# Side-chain recognition between a nanobody and an alkyl sulfatase C-terminal domain-containing protein

Target, an alkyl sulfatase C-terminal domain-containing protein from Planctomycetota: MASPAPADFTAILARMIALIDTKLSPVQREKLATAMPSIQWEFPDVDTKLCLAASNDALRVAEPVDHPPFVVRMARSTLEDAAFGRRSLGAAFLAGRIHVRGMNPLRLREFIMLVDPLLESYREAYLESASPPSAPVS

Starting nanobody, numbered sequentially along the chain: QVQLVEYGGGSVQAGGYLRLSCVASGSISSFLVIGWYRQAPGKERELVASILLNIIPNYADSVKGRFTISRDNAKNTVYLQMNSLKPEDTAVYYCAAVMFSSSSSSYWGQGTQVTVSS

Structure prediction before any mutation:
């Protein structure tokens, strides 16, 4: 499986957000919108930041800020290992590969219940981006 | 600052059972993740079981169906129930945790020996 180029990572994340929006029931959408804090995701190894926020019962991307109140920080490979089932989230936390700041336990528990659909959507977005462009049929 | 102390190690015959306890000096509801590692002589330390956010357990394939991780928040204690023990389960078992307040640091207990004889 080929790894996409670093510039593709932001596109994969944007596609992940679009894909999860199509996968949730109305009940799950409301829970996502009401339970999810604005969280800044930081990937220092690929110099990428993404702010995820809920707005009007949809998950959306917002502008990253310098001093975000809630941060999740990891390497791109850590996200991909989780998405492809190579390492559980619990193992990644215990190995010091995921850092969280600012969240209280109740907020994070509400978010973590939605993480599996996010990881599935990331995996799908990744696989879409790793496929070569369609060639014209001869 | 959190201290973790393991209890309940000992010697049993194959097919037996033990229950390990990990007692924390702080509230275990403050842990992002807590789990059990083991290390046999000459081998790398391996994750045996963990609980993420007090909700999501995970187990190594070698112990699935035999070991159960659980917790008692009132006693600040995490348990590892080990059933159908095999000689290959012989190891020092360590409790480890990561706190919500500092997800970059893990805390470790001193370990407790489990020995399973055939």

All structures and binding outcomes here were computed predictions, with no affinity measurements behind them.

Step 1. With Leu32→Ile in CDR1, predicted affinity improved over the starting nanobody. Both side chains rested against target Phe93. Isoleucine branches closer to the backbone and may have fitted the ring better, although the contacts showed no difference. This variant became the working design.

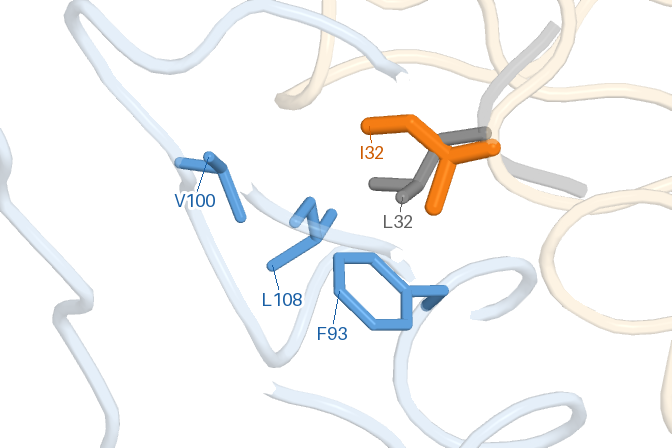
Leu32→Ile near target Phe93, Val100 and Leu108, with the old side chain gray, the new one orange and target residues blue. These views use one predicted model apiece and draw its polar contacts as dashes; the discussion ignores those that don't recur across predictions.

Step 2. Variant Val33→Gln + Ser103→Leu showed a large loss in predicted affinity and could not be placed reliably on the target. Val33 in CDR1 had lain against target Gly90, Phe93 and Leu94, a nonpolar patch ill suited to an amide. Ser103 in CDR3 had hydrogen-bonded to the backbone of target Val100, which a leucine side chain cannot do. Either mutation could have been responsible.

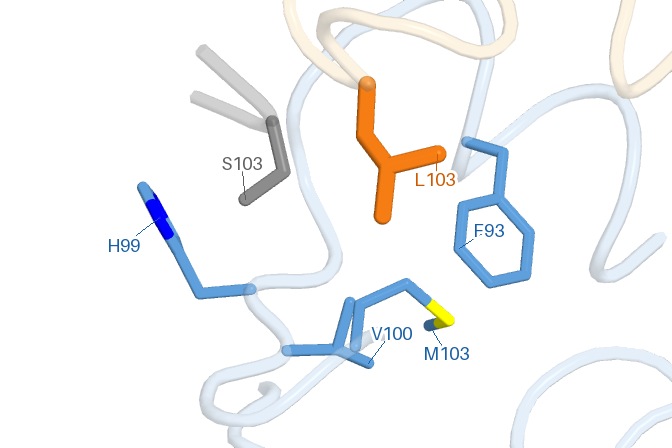
Ser103→Leu beside target Phe93, His99, Val100 and Met103.

Step 3. When Val33→Ile + Val98→Ser was applied, binding was predicted to weaken sharply, and no dependable complex emerged. Both valines, the latter in CDR3, had touched target Leu94. Enlarging one while making the other small and polar may have spoiled a close hydrophobic fit.

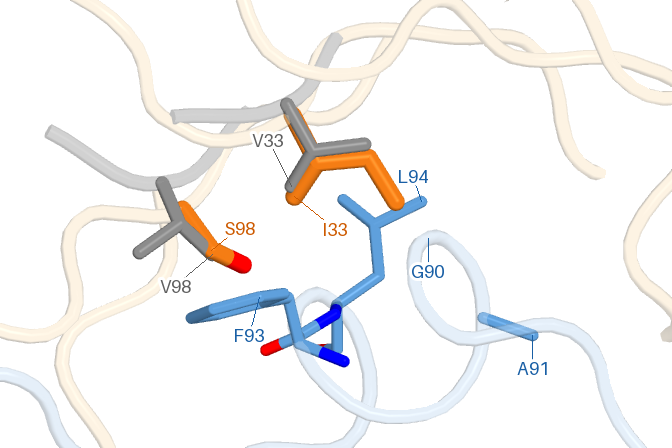
Val33→Ile + Val98→Ser, overlaid on the earlier pose, with target Gly90, Ala91, Phe93 and Leu94.

Step 4. Following Ile55→Thr + Val98→Leu, the nanobody was expected to bind far more weakly, and its position on the target was uncertain. Ile55 in CDR2 had leaned on target Arg109, and Val98 on Leu94. Leucine kept the nonpolar character of position 98, so any harm done there probably came from size or shape.

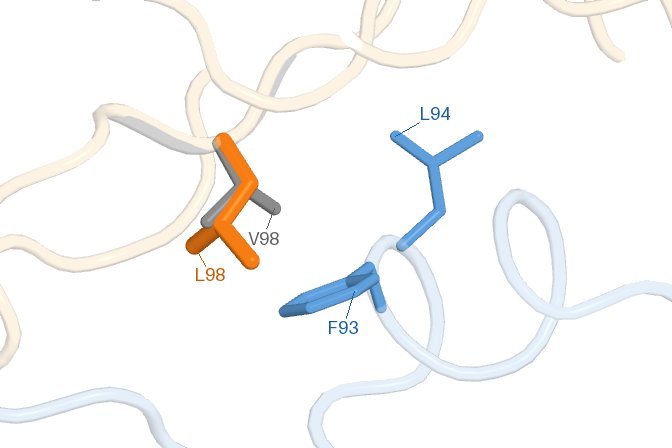
Val98→Leu, overlaid on the earlier pose, with target Phe93 and Leu94.

Step 5. With Asn58→Asp + Ser105→Ile, predicted affinity rose far above that of the working design. In CDR2, Asn58 had been touching target Ser88, and Asp58 added a hydrogen bond to it; a carboxylate is a strong acceptor for a hydroxyl. Position 105 in CDR3 had no consistent contact before or after, and Ile55 left target Arg109. The hydrogen bond was a plausible cause, though neither mutation was tested alone. Both were carried forward.

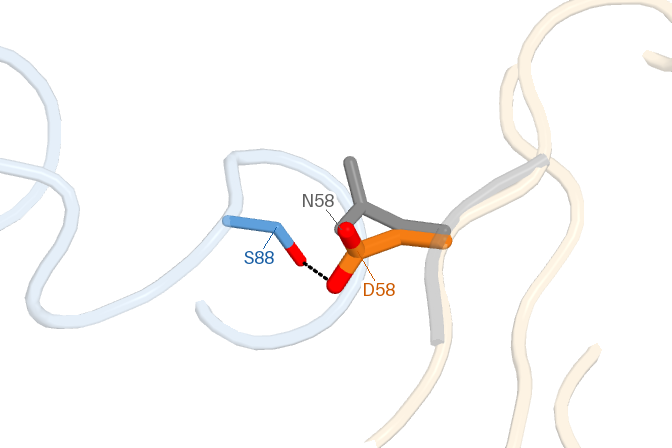
Asn58→Asp beside target Ser88.

Step 6. Variant Ala96→Asn + Ser103→Met registered a loss in computed affinity. Position 96 in CDR3 only grazed target Leu94 in either form. Met103 lay across target Phe93, His99 and Val100 but gave up the hydrogen bond to the Val100 backbone, and binder Ser106 lost its bond to the Leu94 backbone. The added nonpolar contact, including Ile55 returning to Arg109, apparently did not compensate.

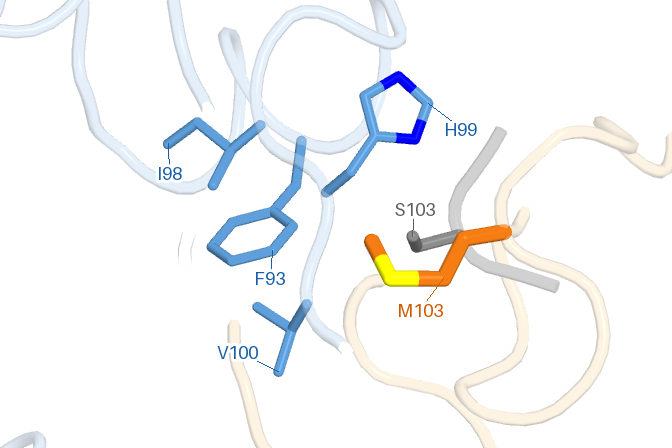
Ser103→Met among target Phe93, Ile98, His99 and Val100.

Step 7. When Ser104→Gly was introduced in CDR3, predicted binding persisted essentially unchanged. The serine had brushed target His99, whereas the glycine lay loosely by Phe93, Leu94 and Gly96. Binder Ile105 reached Leu94, while Ser103 and Ser106 lost their hydrogen bonds to the target backbone. The loop seemed to trade polar for nonpolar contact evenly, and the working design kept Ser104.

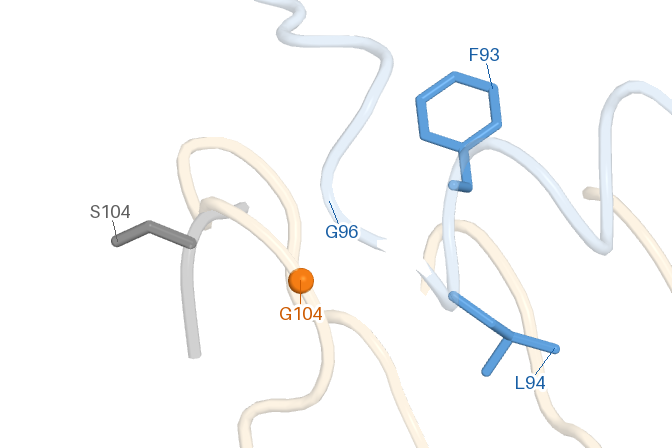
Ser104→Gly, with the old binder overlaid on the new pose, near target Phe93, Leu94 and Gly96.

Step 8. Following Leu53→Ile + Ala97→Phe, modelled binding was much weaker. In CDR2, Ile53 retained target Leu108 and Ile112 but lost Arg109. In CDR3, Phe97 lacked even the alanine's faint contact with target Leu94. Ile105 gained that leucine as Ser106 lost its bond there. These modest shifts did not explain so large a drop; the bulky ring may have disturbed the base of the loop.

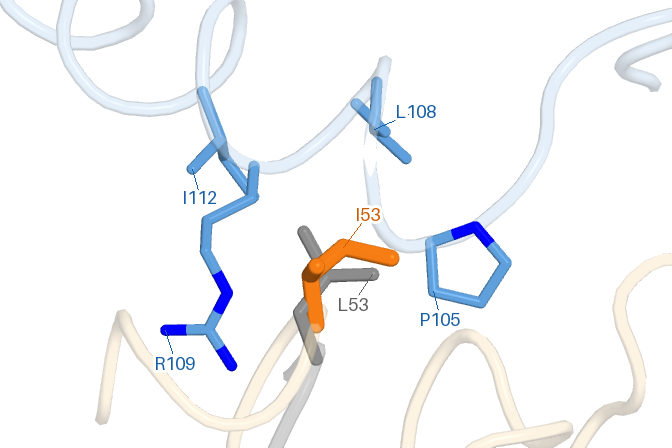
Leu53→Ile with target Pro105, Leu108, Arg109 and Ile112.

Step 9. With Ser29→Asn + Ser50→Ile, predicted affinity diminished. Position 29 in CDR1 stayed at the fringe, near target Pro105. In CDR2, Ser50 had only skimmed the target, while Ile50 pressed against Gly90, Ala91 and Leu94. Although Ile55 gained target Ile112, binder Val33 lost Phe93, Leu47 lost Leu94 and Leu53 lost Arg109. Filling the space at 50 appeared to displace established contacts.

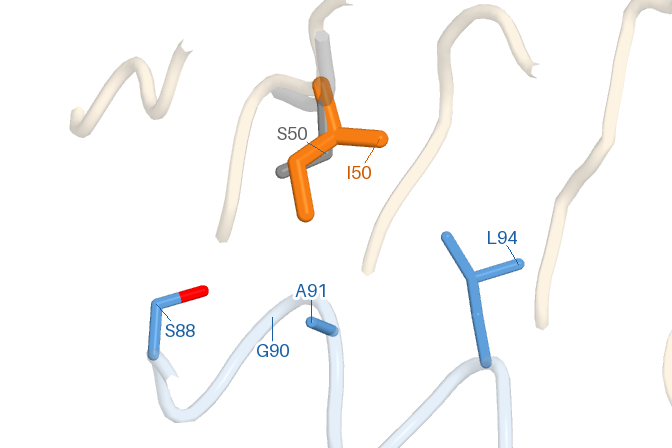
Ser50→Ile facing target Ser88, Gly90, Ala91 and Leu94.

Step 10. Variant Gly35→Leu + Ala97→Gln suffered a large loss in predicted affinity, with no trustworthy binding arrangement. Gly35 in CDR1 and Ala97 had both made only glancing contact with target Leu94. Their small size may have been what left room for it.

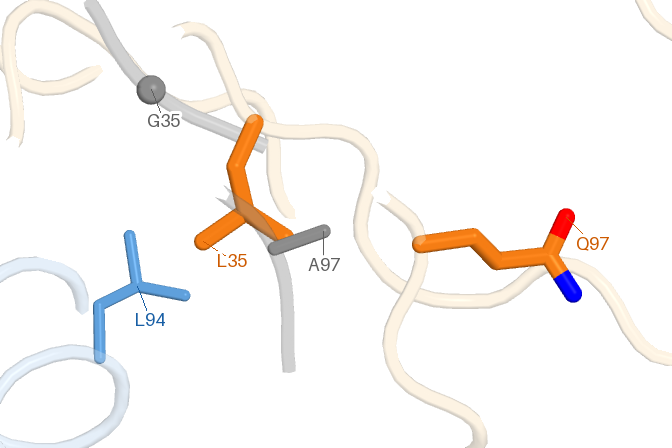
Gly35→Leu + Ala97→Gln near target Leu94.

Step 11. When Ser104→Tyr was applied, computed binding stayed about the same. Unlike the serine, the tyrosine settled against target His99 and hydrogen-bonded to Arg73. The backbone of binder Ser103 also bonded to His99, but Ser106 lost its bond to Leu94. Position 104 thus tolerated both glycine and an aromatic ring without net benefit, and the mutation was not kept.

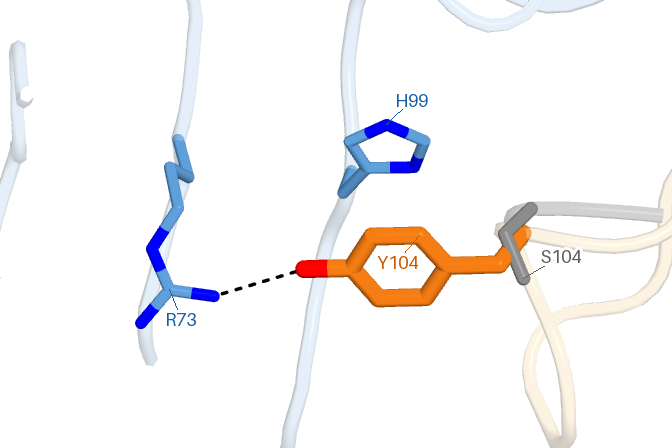
Ser104→Tyr with target Arg73 and His99.

Step 12. Following Ser50→Leu + Phe100→Met, the nanobody was predicted to bind more weakly. Leu50 met target Gly90, Ala91 and Leu94, but framework Leu47 again lost Leu94, and Asp58 sat less closely against Ser88. In CDR3, Met100 kept target Asn104 and Pro105 while exchanging Leu108 for Met103. The parallel with step 9 suggested crowding at position 50, without excluding a cost from the methionine.

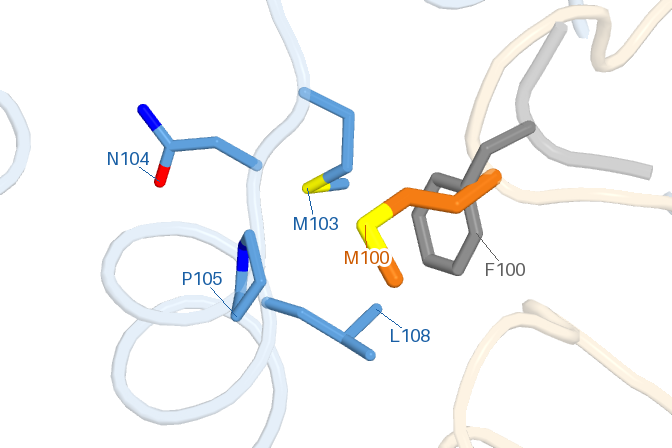
Phe100→Met with target Met103, Asn104, Pro105 and Leu108.

Step 13. With Val33→Ala + Gly35→Gln + Ser50→Asn + Ser103→Val, predicted affinity fell steeply and the complex was no longer well defined. The mutations trimmed a side chain that had covered target Gly90, Phe93 and Leu94, put larger polar groups near Leu94, and removed the hydroxyl that had bonded to Val100. Their separate effects could not be resolved.

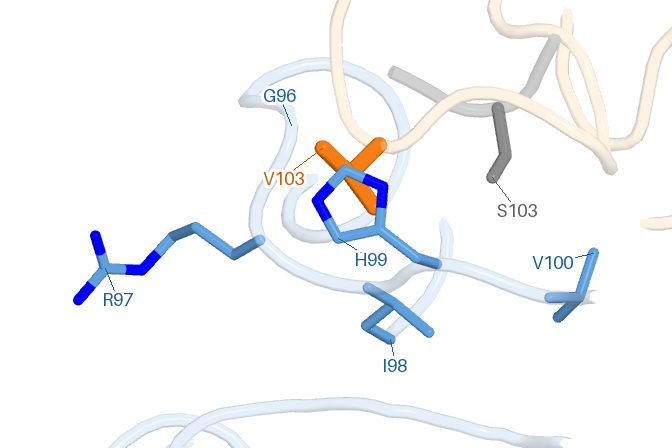
Ser103→Val, overlaid on the earlier pose, with target Gly96, Arg97, Ile98, His99 and Val100.

Step 14. Variant Gly35→Met + Ser104→Asp showed a large loss in modelled affinity and found no reliable orientation. The original residues had lightly touched target Leu94 and His99, respectively. Because position 104 had accepted very different sizes, bulk at 35 was the likelier cause, though the new negative charge might also have mattered.

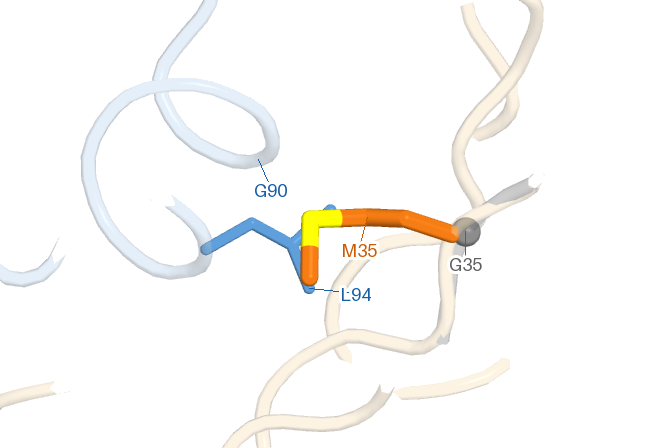
Gly35→Met, overlaid on the earlier pose, with target Gly90 and Leu94.

Step 15. When Leu53→Gly + Ser103→Thr was applied, binding was predicted to strengthen. Gly53 gave up target Leu108 and Arg109 and scarcely reached Ile112, but binder Ile55 gained Ile112, Ile56 gained Val115 and Phe100 gained Met103. Thr103 kept the hydrogen bond to the Val100 backbone and nestled against that residue instead of His99. Glycine may have let CDR2 resettle, while threonine preserved a hydroxyl and added a methyl group. The pair entered the working design.

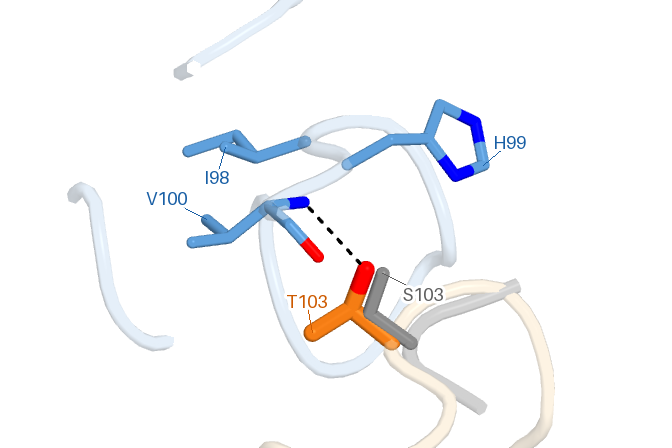
Ser103→Thr beside target Ile98, His99 and Val100.

Step 16. Following Phe100→Ile + Ser104→Gly, expected binding was about as strong as before. Ile100 touched target Met103, Asn104 and Pro105 just as the ring had, so aromaticity seemed dispensable. Gly104 again lay near Phe93, Leu94 and Gly96. Binder Thr103 left Val100 to touch Gly96 and hydrogen-bond to His99, while Ile105 gained Leu94 and Ser106 lost its bond there. The working design stayed as it was.

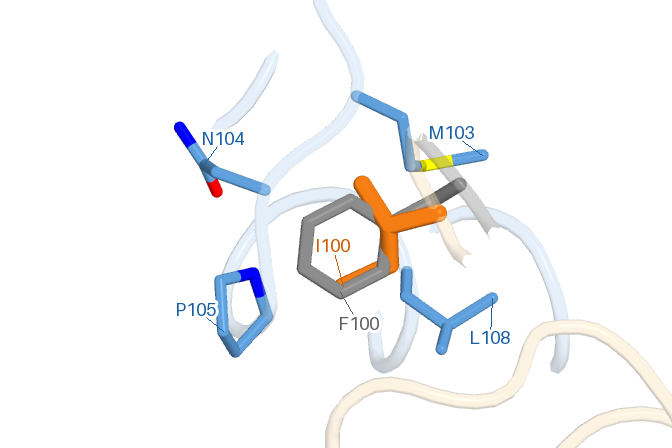
Phe100→Ile with target Met103, Asn104, Pro105 and Leu108.

Step 17. With Gly35→Val + Ser106→Arg, predicted affinity dropped far below that of the working design. Val35 met target Gly90, and Arg106 in CDR3 kept the bond to the Leu94 backbone while also lying against that residue. Binder Ala96 gained Leu94, and Val98 and Thr103 gained Phe93. However, Val33 lost Gly90 and Leu94, and Leu47 lost Leu94. A side chain at 35 may have wedged this central patch out of place.

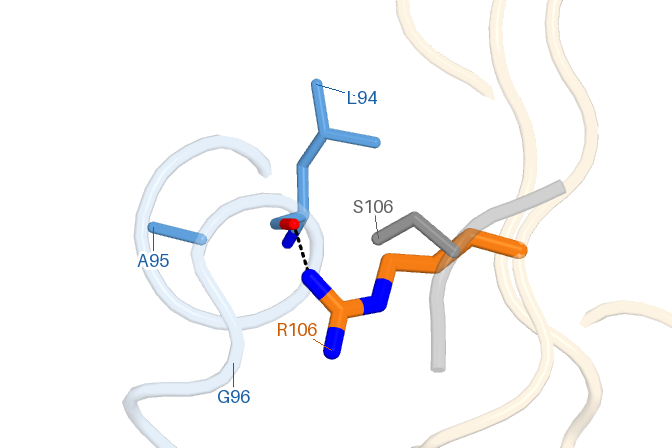
Ser106→Arg with target Leu94, Ala95 and Gly96.

Step 18. Variant Asn54→Glu + Ile55→Ser + Phe100→Ile + Ser104→Gly achieved a gain in predicted affinity. In CDR2, position 54 remained without a lasting contact, Ser55 largely released target Ile112, and Leu52 gained Val115. Ile100 kept its partners, Gly104 lay as in step 16, and Thr103 again moved from Val100 to Gly96 and His99. Framework Tyr37 lost Leu94. Since the CDR3 pair had been neutral on its own, the gain probably required one or both CDR2 mutations, though the contacts did not reveal why. All four were kept.

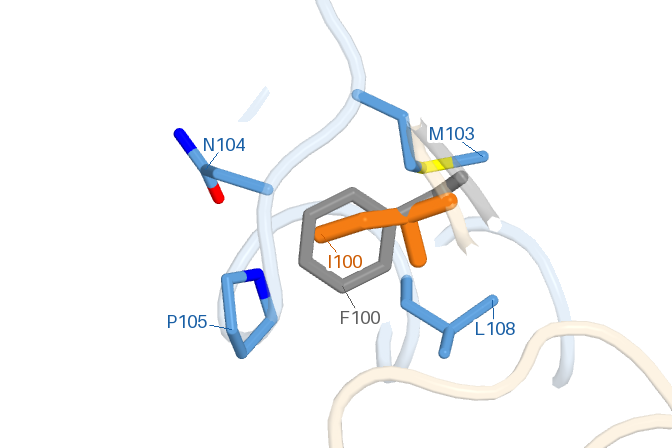
Phe100→Ile in the four-mutation variant, with target Met103, Asn104, Pro105 and Leu108.

The design from step 18 was the best overall, with a confidently modelled interface and far stronger predicted binding than the starting nanobody: QVQLVEYGGGSVQAGGYLRLSCVASGSISSFIVIGWYRQAPGKERELVASILGESIPDYADSVKGRFTISRDNAKNTVYLQMNSLKPEDTAVYYCAAVMISSTGISYWGQGTQVTVSS

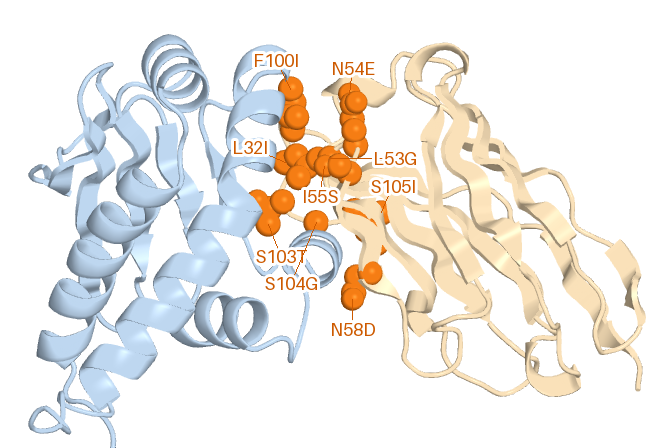
The final complex, with the target pale blue, the binder pale orange and side chains that differ from the start as orange spheres.

The predictions favored a close nonpolar fit around the target helix bearing Gly90, Ala91, Phe93 and Leu94. Binder Ile32, Val33, Leu47, Val98 and Ile105 supplied it with branched aliphatic side chains. Leu52 and Ile56 extended the hydrophobic surface to target Ile112 and Val115, and either isoleucine or phenylalanine at binder position 100 covered target Met103, Asn104 and Pro105.

At the edges, the favored designs carried short polar side chains: Asp58 hydrogen-bonded to target Ser88, and Thr103 to His99 or the Val100 backbone. They also accommodated small residues at binder positions 53, 55 and 104.

The predictions disfavored variants that enlarged binder Gly35, Ser50 or Ala97, replaced Val33 or Val98, or removed the hydroxyl at 103. Those mutations always came with others, so each warning remained an inference. Taken together, they favored leaving room for target Leu94 and preserving the contacts around it over adding bulk to make new ones.